# Mutating an antibody against an acidic site on a phosphopantetheine-binding protein

Carboxylates are costly to take out of water, so a binder that covers them generally has to supply charges or hydrogen bonds in return. This site on the phosphopantetheine-binding protein of Fibrisoma montanum sets several of them beside the hydrophobic side chains of a helix, and an antibody Fv must accommodate both. All structures and binding effects here come from computation, not experiment.

Target: MVHRLASIFEDMGIPASKLTDDADLTSQLELDELDLVNLQLQIELVFSLYLTNQQWSTIRTVGQLRQTLTHRTRKGMKIKAL

Starting antibody: VH: QVQLQESGPGLVKPSETLSLTCTVSGGSISNSKLSWGWIRQPPGKGLEWIGSILHTGITVYNPSLKSRVTISVDTSKNQFSLKMNSMTAADTAVYYCARKNFLRKISGGGQYRSGLDYWGQGTLVTVSS VL: QSALTQPPSVSGAPGQRVAISCTGSSAKVINGRSVHWYQQLPRTAPKLLIYGTSSRPSGVPDRFSGSQSGTSASLVITGLQPEDEADYFCQSKDSSSNPPVFGTGTKVTVL

Predicted structure:
């Protein structure tokens, strides 16, 4: 998980050293609207999940993103295991 | 070096569709660290961003223009294009294509996003009957 | 309406220093974000002059400098030369809720 997310950011030109938990996606990582659309699509593809626009709009920092991914992948694994 | 060149008609009749193409040479459009944009400038006025596209086809548009703008990319031709429907005299402007690149190094080895580092020469589009 | 306001014009004699302000309508437009500057010589395309608030692309003389503080950014031209007569535009990097925005533009006149 950690290095799949870091690879997405690296492909977008953002090094892993910038991915602190409090790093704001727009003000500190300087992602524009196009970058955020691309980021959401890459995350949904790589992690095989769907994020609603409402869910996506609540994510502002790298830490919040990591927390969302940890919760969604663990929840999805429990469902499939049944 | 990377060069961008706009092409398309310089005269468009009211209510018709503008179609412009930007050809990129000296570099590939297929690069995940770049984006490609259209900007316009009415004579004697400032710059207005129209929209931007990634090589994958993902687009974002200026909300004030979104209903009548389509931007597309053809990676096999190293080109991206603008279509703008329902042209009026208010759309008379110089139209530019430009590249945004965020692979800029700073002291200490970091990178951050640049502005629009390469622009086409621009093409004047006049909307007149 | 532009979220980035610049003075319509500034002027100076050759060799003088001029400064161009770029002021956001709110703190979220500029504060904590990179500001870019473009030079547009008469009848030409804009050219990137300053990126990342203070960095110069190759080929841009060091008499051009940029800075930012709070809701404002500044472009300074020292040793003003006749070829610096142009329009200058700032651009702020947008947030998820704002489109890319250019400043209103400043005409620099060399006296």
């Amino acid at each position: 998980m950690v290095h799949r997310l870091a690879s997405i950011f690296e492909d977008m030109g953002i090094p892993a050293s910038k991915l602190t938990d409090d790093a704001d996606l727009t003000s500190q990582l300087e992602l524009d609207e196009l970058d955020l659309v691309n980021l959401q699509l890459q995350i949904e593809l790589v992690f095989s999940l769907y994020l609603t626009n409402q869910q996506w709009s609540t994510i502002r920092t790298v830490g919040q993103l990591r927390q969302t991914l940890t919760h969604r992948t663990r929840k999805g694994m429990k469902i499939k295991a049944l | 070096q990377v060069q961008l060149q706009e092409s398309g008609p310089g005269l468009v009749k009211p209510s018709e569709t503008l179609s412009l193409t930007c050809t990129v040479s000296g570099g590939s459009i297929s690069n995940s660290k770049l984006s490609w944009g259209w900007i316009r400038q009415p004579p004697g006025k400032g710059l207005e961003w129209i929209g931007s596209i990634l090589h994958t086809g993902i687009t974002v548009y200026n909300p004030s223009l979104k209903s009548r703008v389509t931007i597309s990319v053809d990676t096999s031709k190293n080109q991206f294009s603008l279509k703008m429907n329902s042209m009026t005299a208010a759309d008379t402007a110089v139209y530019y294509c430009a590249r945004k690149n965020f692979l800029r190094k700073i002291s200490g080895g970091g990178q951050y996003r640049s502005g629009l580092d390469y622009w086409g020469q621009g093409t004047l589009v006049t909307v007149s009957s | 309406q532009s979220a980035l306001t610049q003075p319509p014009s500034v002027s100076g004699a050759p060799g003088q220093r001029v400064a161009i302000s770029c002021t956001g309508s709110s703190a979220k437009v500029i504060n904590g974000r990179s500001v870019h500057w473009y030079q547009q010589l008469p009848r030409t395309a804009p050219k990137l002059l300053i990126y990342g608030t203070s960095s110069r692309p190759s080929g841009v003389p060091d008499r051009f400098s940029g800075s930012q503080s709070g809701t404002s950014a500044s472009l300074v031209i020292t040793g003003l030369q006749p070829e610096d007569e142009a329009d200058y535009f700032c651009q702020s990097k947008d947030s998820s809720s704002n489109p890319p925005v250019f400043g209103t533009g400043t005409k620099v006149t060399v006296l």

Numbering runs sequentially along each chain. At the start, heavy Lys100 and Arg113 in CDR-H3 form salt bridges with target Asp32 and Asp35, respectively, while light Ser34 and Lys93 hydrogen-bond to target Glu30. In CDR-H2, heavy Leu54, Ile58 and Val60 lie against the target helix around Leu34.

## Trial 1: heavy V60T

Heavy V60T is predicted to impair binding. Valine rests against target Glu33 and Leu34, whereas the mutant cannot be placed reliably. Threonine has nearly the same shape, so the likely cost is a hydroxyl where a methyl group suits the surface.

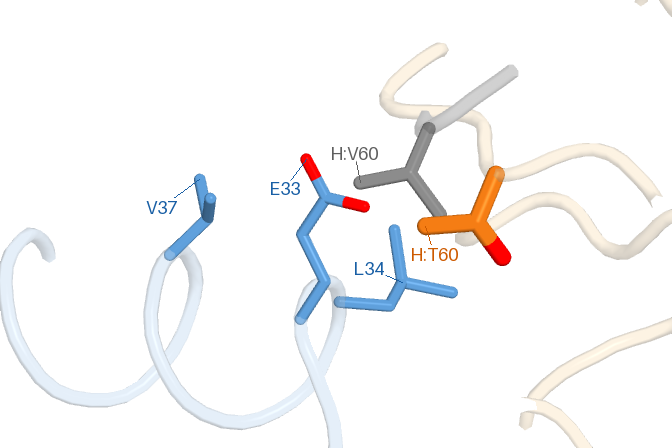
Heavy V60T, with the old side chain gray, the new one orange, and target Glu33, Leu34 and Val37 blue. Each close-up shows one of several predicted models, with close polar atoms joined by dashes; the discussion ignores those that don't recur across predictions.

## Trial 2: heavy R113M

With heavy R113M, computed binding goes down. Arginine pairs with target Asp35, hydrogen-bonds to the Met12 backbone and touches Glu30. The mutant's pose is uncertain, but methionine can replace neither polar interaction and may leave Asp35 without a partner.

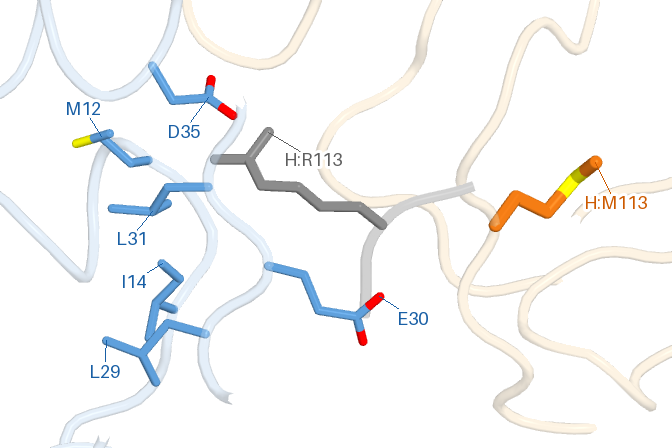
Heavy R113M overlaid on the earlier pose, near target Met12, Glu30 and Asp35.

## Trial 3: heavy V60I and light D94F

Combining heavy V60I with light D94F weakens the modelled interaction. No dependable pose emerges. Isoleucine may crowd target Glu33 and Leu34, but the light mutation could also contribute, even though light Asp94 has no stable target contact.

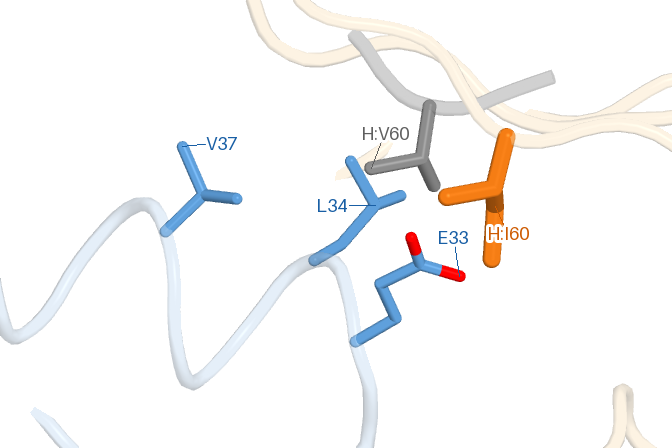
Heavy V60I beside target Glu33, Leu34 and Val37.

## Trial 4: heavy R113F and light S96W

Heavy R113F with light S96W is expected to reduce affinity. Phenylalanine cannot keep the salt bridge to target Asp35, and tryptophan adds bulk where serine makes no lasting contact. The new arrangement is unresolved, and either mutation could be responsible.

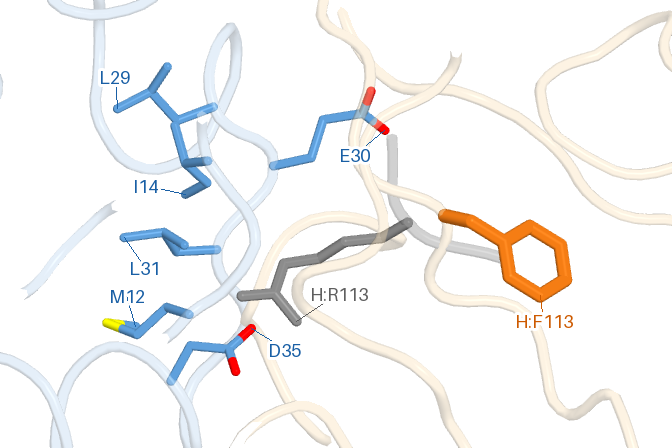
Heavy R113F superimposed on the earlier pose, near target Met12, Glu30 and Asp35.

## Trial 5: light S34Y

After light S34Y, predicted binding is reduced. Serine hydrogen-bonds to target Glu30 through both backbone and side chain. Tyrosine carries its hydroxyl much farther out and probably cannot reproduce that geometry, though there is no trustworthy pose to check.

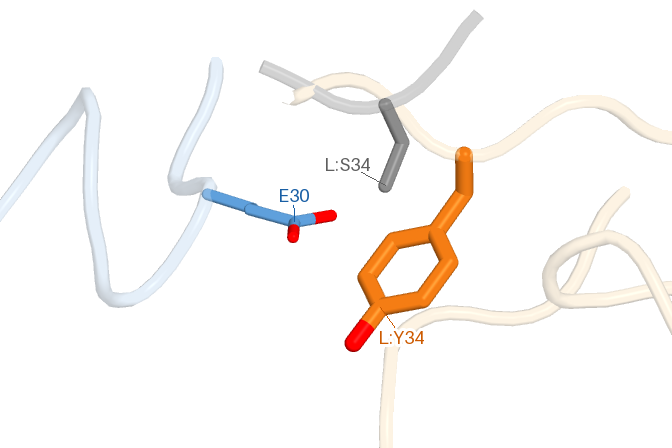
Light S34Y beside target Glu30.

## Trial 6: heavy F102R

Heavy F102R is predicted to improve binding. Phenylalanine lies against target Met12; arginine instead reaches Asp35 and forms a salt bridge, plausibly a better match for this acidic patch. Meanwhile, light Asn98 gains contact with target Glu33, and heavy Arg113 loses its hydrogen bond to target Met12. This variant becomes the best design so far.

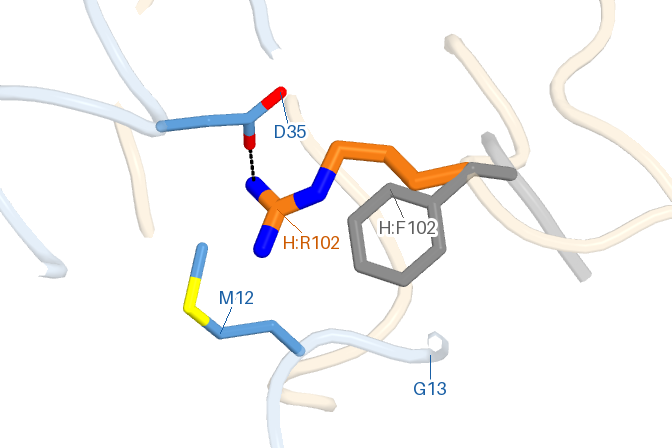
Heavy F102R with target Met12, Gly13 and Asp35.

## Trial 7: heavy V60H

With heavy V60H, computed binding goes down sharply. The mutant has no reliable pose, but a broad, polar ring probably fits poorly where valine meets target Glu33 and Leu34.

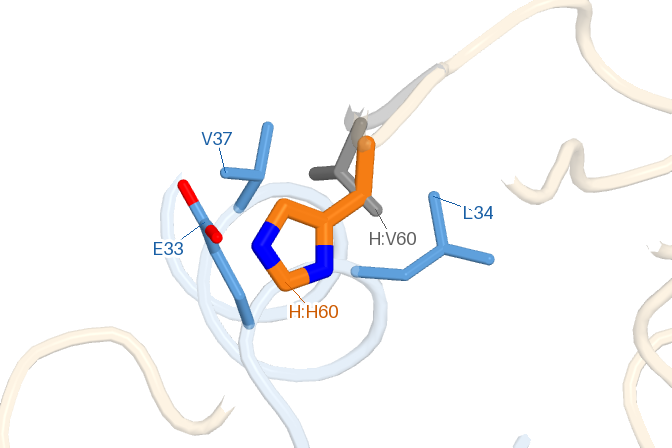
Heavy V60H overlaid on the earlier pose, with target Glu33, Leu34 and Val37.

## Trial 8: heavy I58V and light V29S

Heavy I58V plus light V29S leaves predicted binding essentially unchanged. Heavy Val58 retains contact with target Leu34 and Val37 but no longer reaches Asn38 or Leu41. Light position 29 makes no consistent contact in either form. Light Arg33 picks up target Ser27, while light Lys93 loses target Leu31 and Asp32, and light Asn98 loses Glu33. Neither mutation is kept.

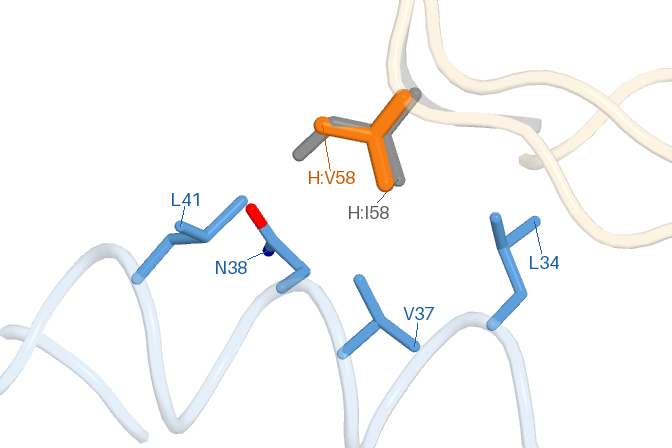
Heavy I58V against target Leu34, Val37, Asn38 and Leu41.

## Trial 9: heavy I58M and light N98I

When heavy I58M accompanies light N98I, the modelled interaction gets much weaker. A flexible chain replaces the branched one on the target helix, and a hydrocarbon replaces the amide beside target Glu33. Either could disturb the fit, and the mutant's contacts remain uncertain.

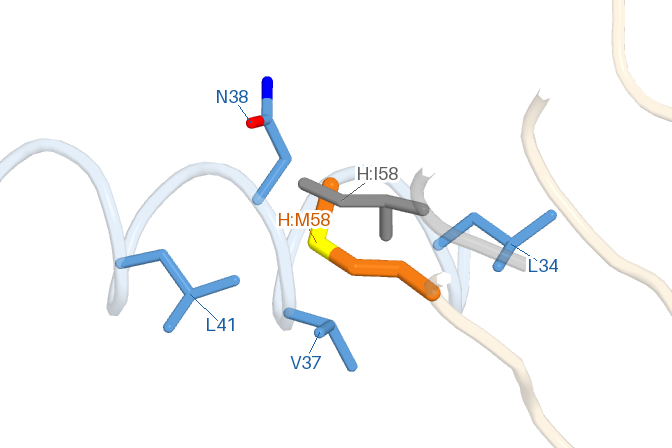
Heavy I58M against target Leu34, Val37, Asn38 and Leu41.

## Trial 10: heavy V60L

Heavy V60L is expected to reduce affinity. Leucine preserves the hydrophobic character beside target Glu33 and Leu34 but is longer and branches farther out. Shape therefore seems to matter, although the mutant cannot be positioned with confidence.

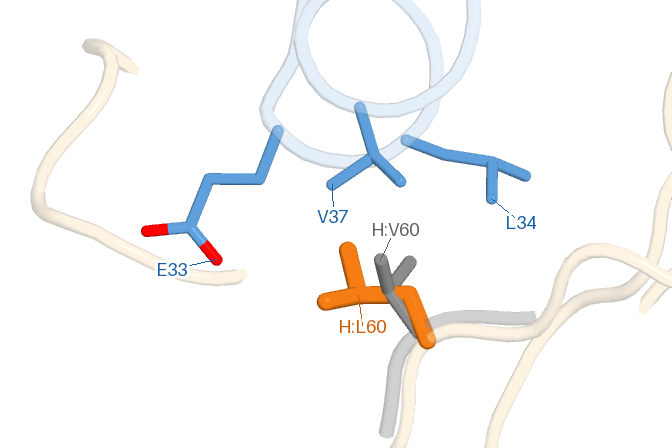
Heavy V60L near target Glu33, Leu34 and Val37.

## Trial 11: heavy V60R

Heavy V60R is predicted to impair binding severely. Nearby target Glu33 might seem to invite a positive charge, yet no convincing pose results. Arginine is probably too long and polar to replace valine against target Leu34.

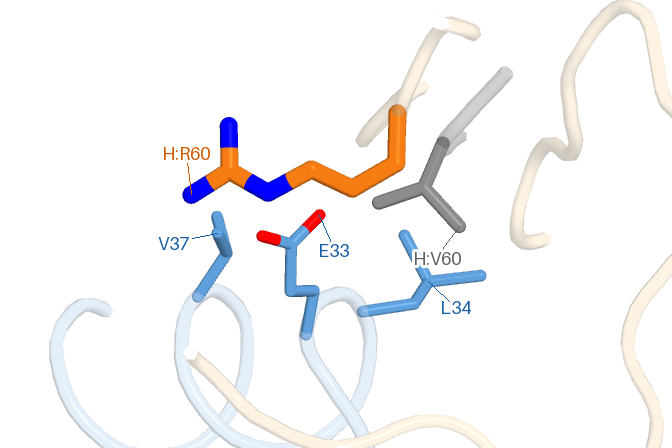
Heavy V60R near target Glu33, Leu34 and Val37.

## Trial 12: heavy I58V

With heavy I58V alone, predicted binding is about the same. Valine again holds target Leu34 and Val37 while giving up Asn38 and Leu41, and light Asn98 leaves target Glu33. These lost contacts appear to contribute little. The best design so far keeps isoleucine.

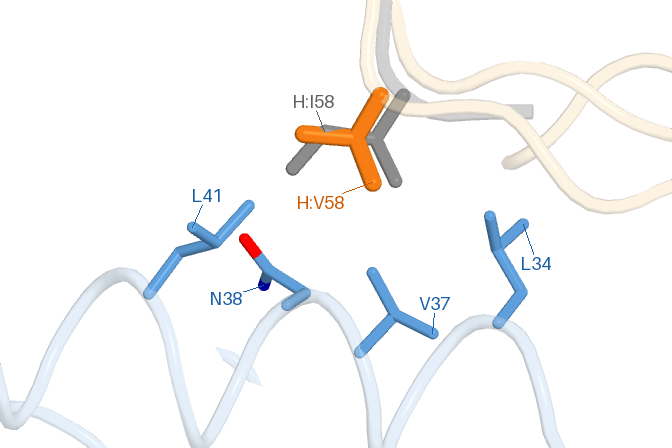
Heavy I58V beside target Leu34, Val37, Asn38 and Leu41.

## Trial 13: heavy R113S

With heavy R113S, computed binding goes up, and the mutation is carried forward. Arginine's salt bridge to target Asp35 disappears, and serine makes no persistent contact. Light Lys93 gains a hydrogen bond to the target Glu30 backbone, while light Asn98 loses contact with target Glu33.

Unlike in trials 2 and 4, heavy Arg102 is now present to pair with Asp35, which may make a second arginine dispensable. Serine's small size may also help; the trials do not separate these explanations.

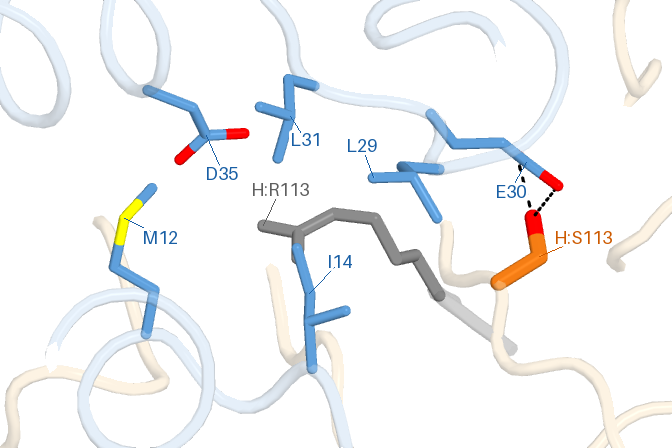
Heavy R113S near target Met12, Glu30 and Asp35.

## Trial 14: heavy K100Y and heavy S113G

Together, heavy K100Y and S113G reduce predicted binding. Lysine's salt bridge to target Asp32 is lost, and tyrosine finds no steady partner. Neither serine nor glycine engages the target, so the missing charge is the likelier cause, though glycine could also loosen the loop.

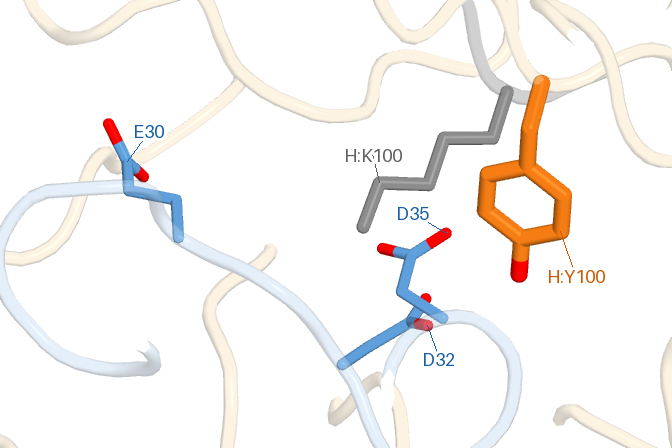
Heavy K100Y with target Glu30, Asp32 and Asp35.

## Trial 15: heavy S35E and heavy Y112W

Heavy S35E with Y112W makes the modelled interaction far weaker. Serine only grazes target Leu34; glutamate packs against it but brings a negative charge close to Asp32. Tryptophan loses tyrosine's contact with target Lys18.

The pose shifts, separating heavy Ser32, Lys33 and Ile58 from target Asp11, Gly13 and Leu34, respectively. New salt bridges from heavy Arg102 to target Asp32 and heavy Arg104 to target Asp35 apparently do not compensate. Repulsion is a plausible cause, but neither mutation is tested alone.

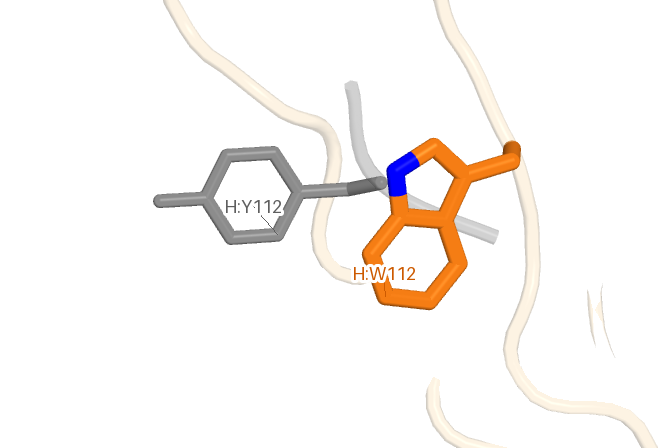
Heavy Y112W, with the old binder overlaid on the new pose and no target residue near enough to draw.

## Trial 16: light K93Y and light S97T

Light K93Y with S97T is expected to enhance affinity greatly, and both are kept. Tyrosine gives up lysine's contacts with target Glu30 but stays against Asp32. Threonine, like serine, only brushes target Glu33.

The new contacts appear nearby. Light Arg33 hydrogen-bonds to the target Leu31 backbone, and light Asn98 meets target Leu36 and forms a backbone-to-backbone hydrogen bond with Glu33. The pair may seat the light-chain loops better, but neither mutation can be credited separately.

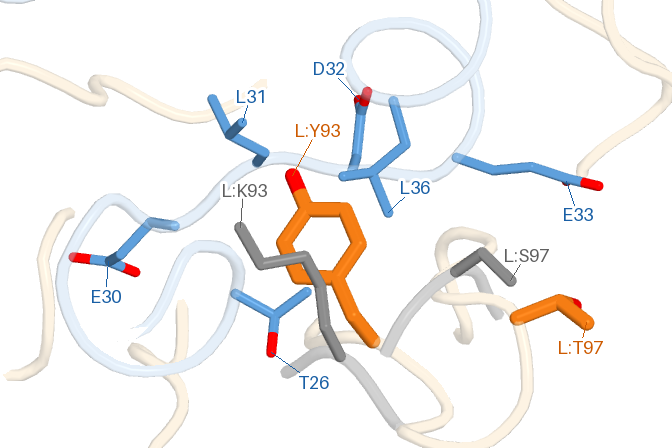
Light K93Y and S97T with target Thr26, Glu30, Leu31, Asp32, Glu33 and Leu36.

## The final design and what this target wants

The best design overall carries heavy F102R and R113S with light K93Y and S97T. Its predicted binding is much improved over the start, and its interface is modelled with confidence.

Final antibody: VH: QVQLQESGPGLVKPSETLSLTCTVSGGSISNSKLSWGWIRQPPGKGLEWIGSILHTGITVYNPSLKSRVTISVDTSKNQFSLKMNSMTAADTAVYYCARKNRLRKISGGGQYSSGLDYWGQGTLVTVSS VL: QSALTQPPSVSGAPGQRVAISCTGSSAKVINGRSVHWYQQLPRTAPKLLIYGTSSRPSGVPDRFSGSQSGTSASLVITGLQPEDEADYFCQSYDSSTNPPVFGTGTKVTVL

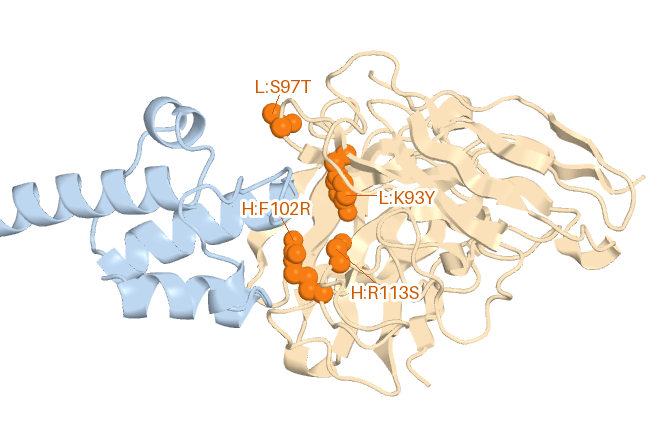
The final complex, with the target pale blue, the binder pale orange and side chains that differ from the start as orange spheres.

The predictions favor precisely placed positive charges: lysine at heavy 100 for target Asp32 and arginine at heavy 102 for target Asp35. With those present, they prefer a small serine at heavy 113. Against the target helix, they favor compact hydrophobic side chains alongside heavy Leu54, with isoleucine or valine at heavy 58 and valine over every alternative tried at heavy 60.

On the light chain, the predictions favor serine at 34 for hydrogen bonding to target Glu30, and tyrosine at 93 together with threonine at 97, with light Arg33 and Asn98 engaging the target backbone. They argue against polar or larger side chains at heavy 60, a bulky ring at light 34, a negative charge near target Asp32, and leaving target Asp32 or Asp35 without a positive partner.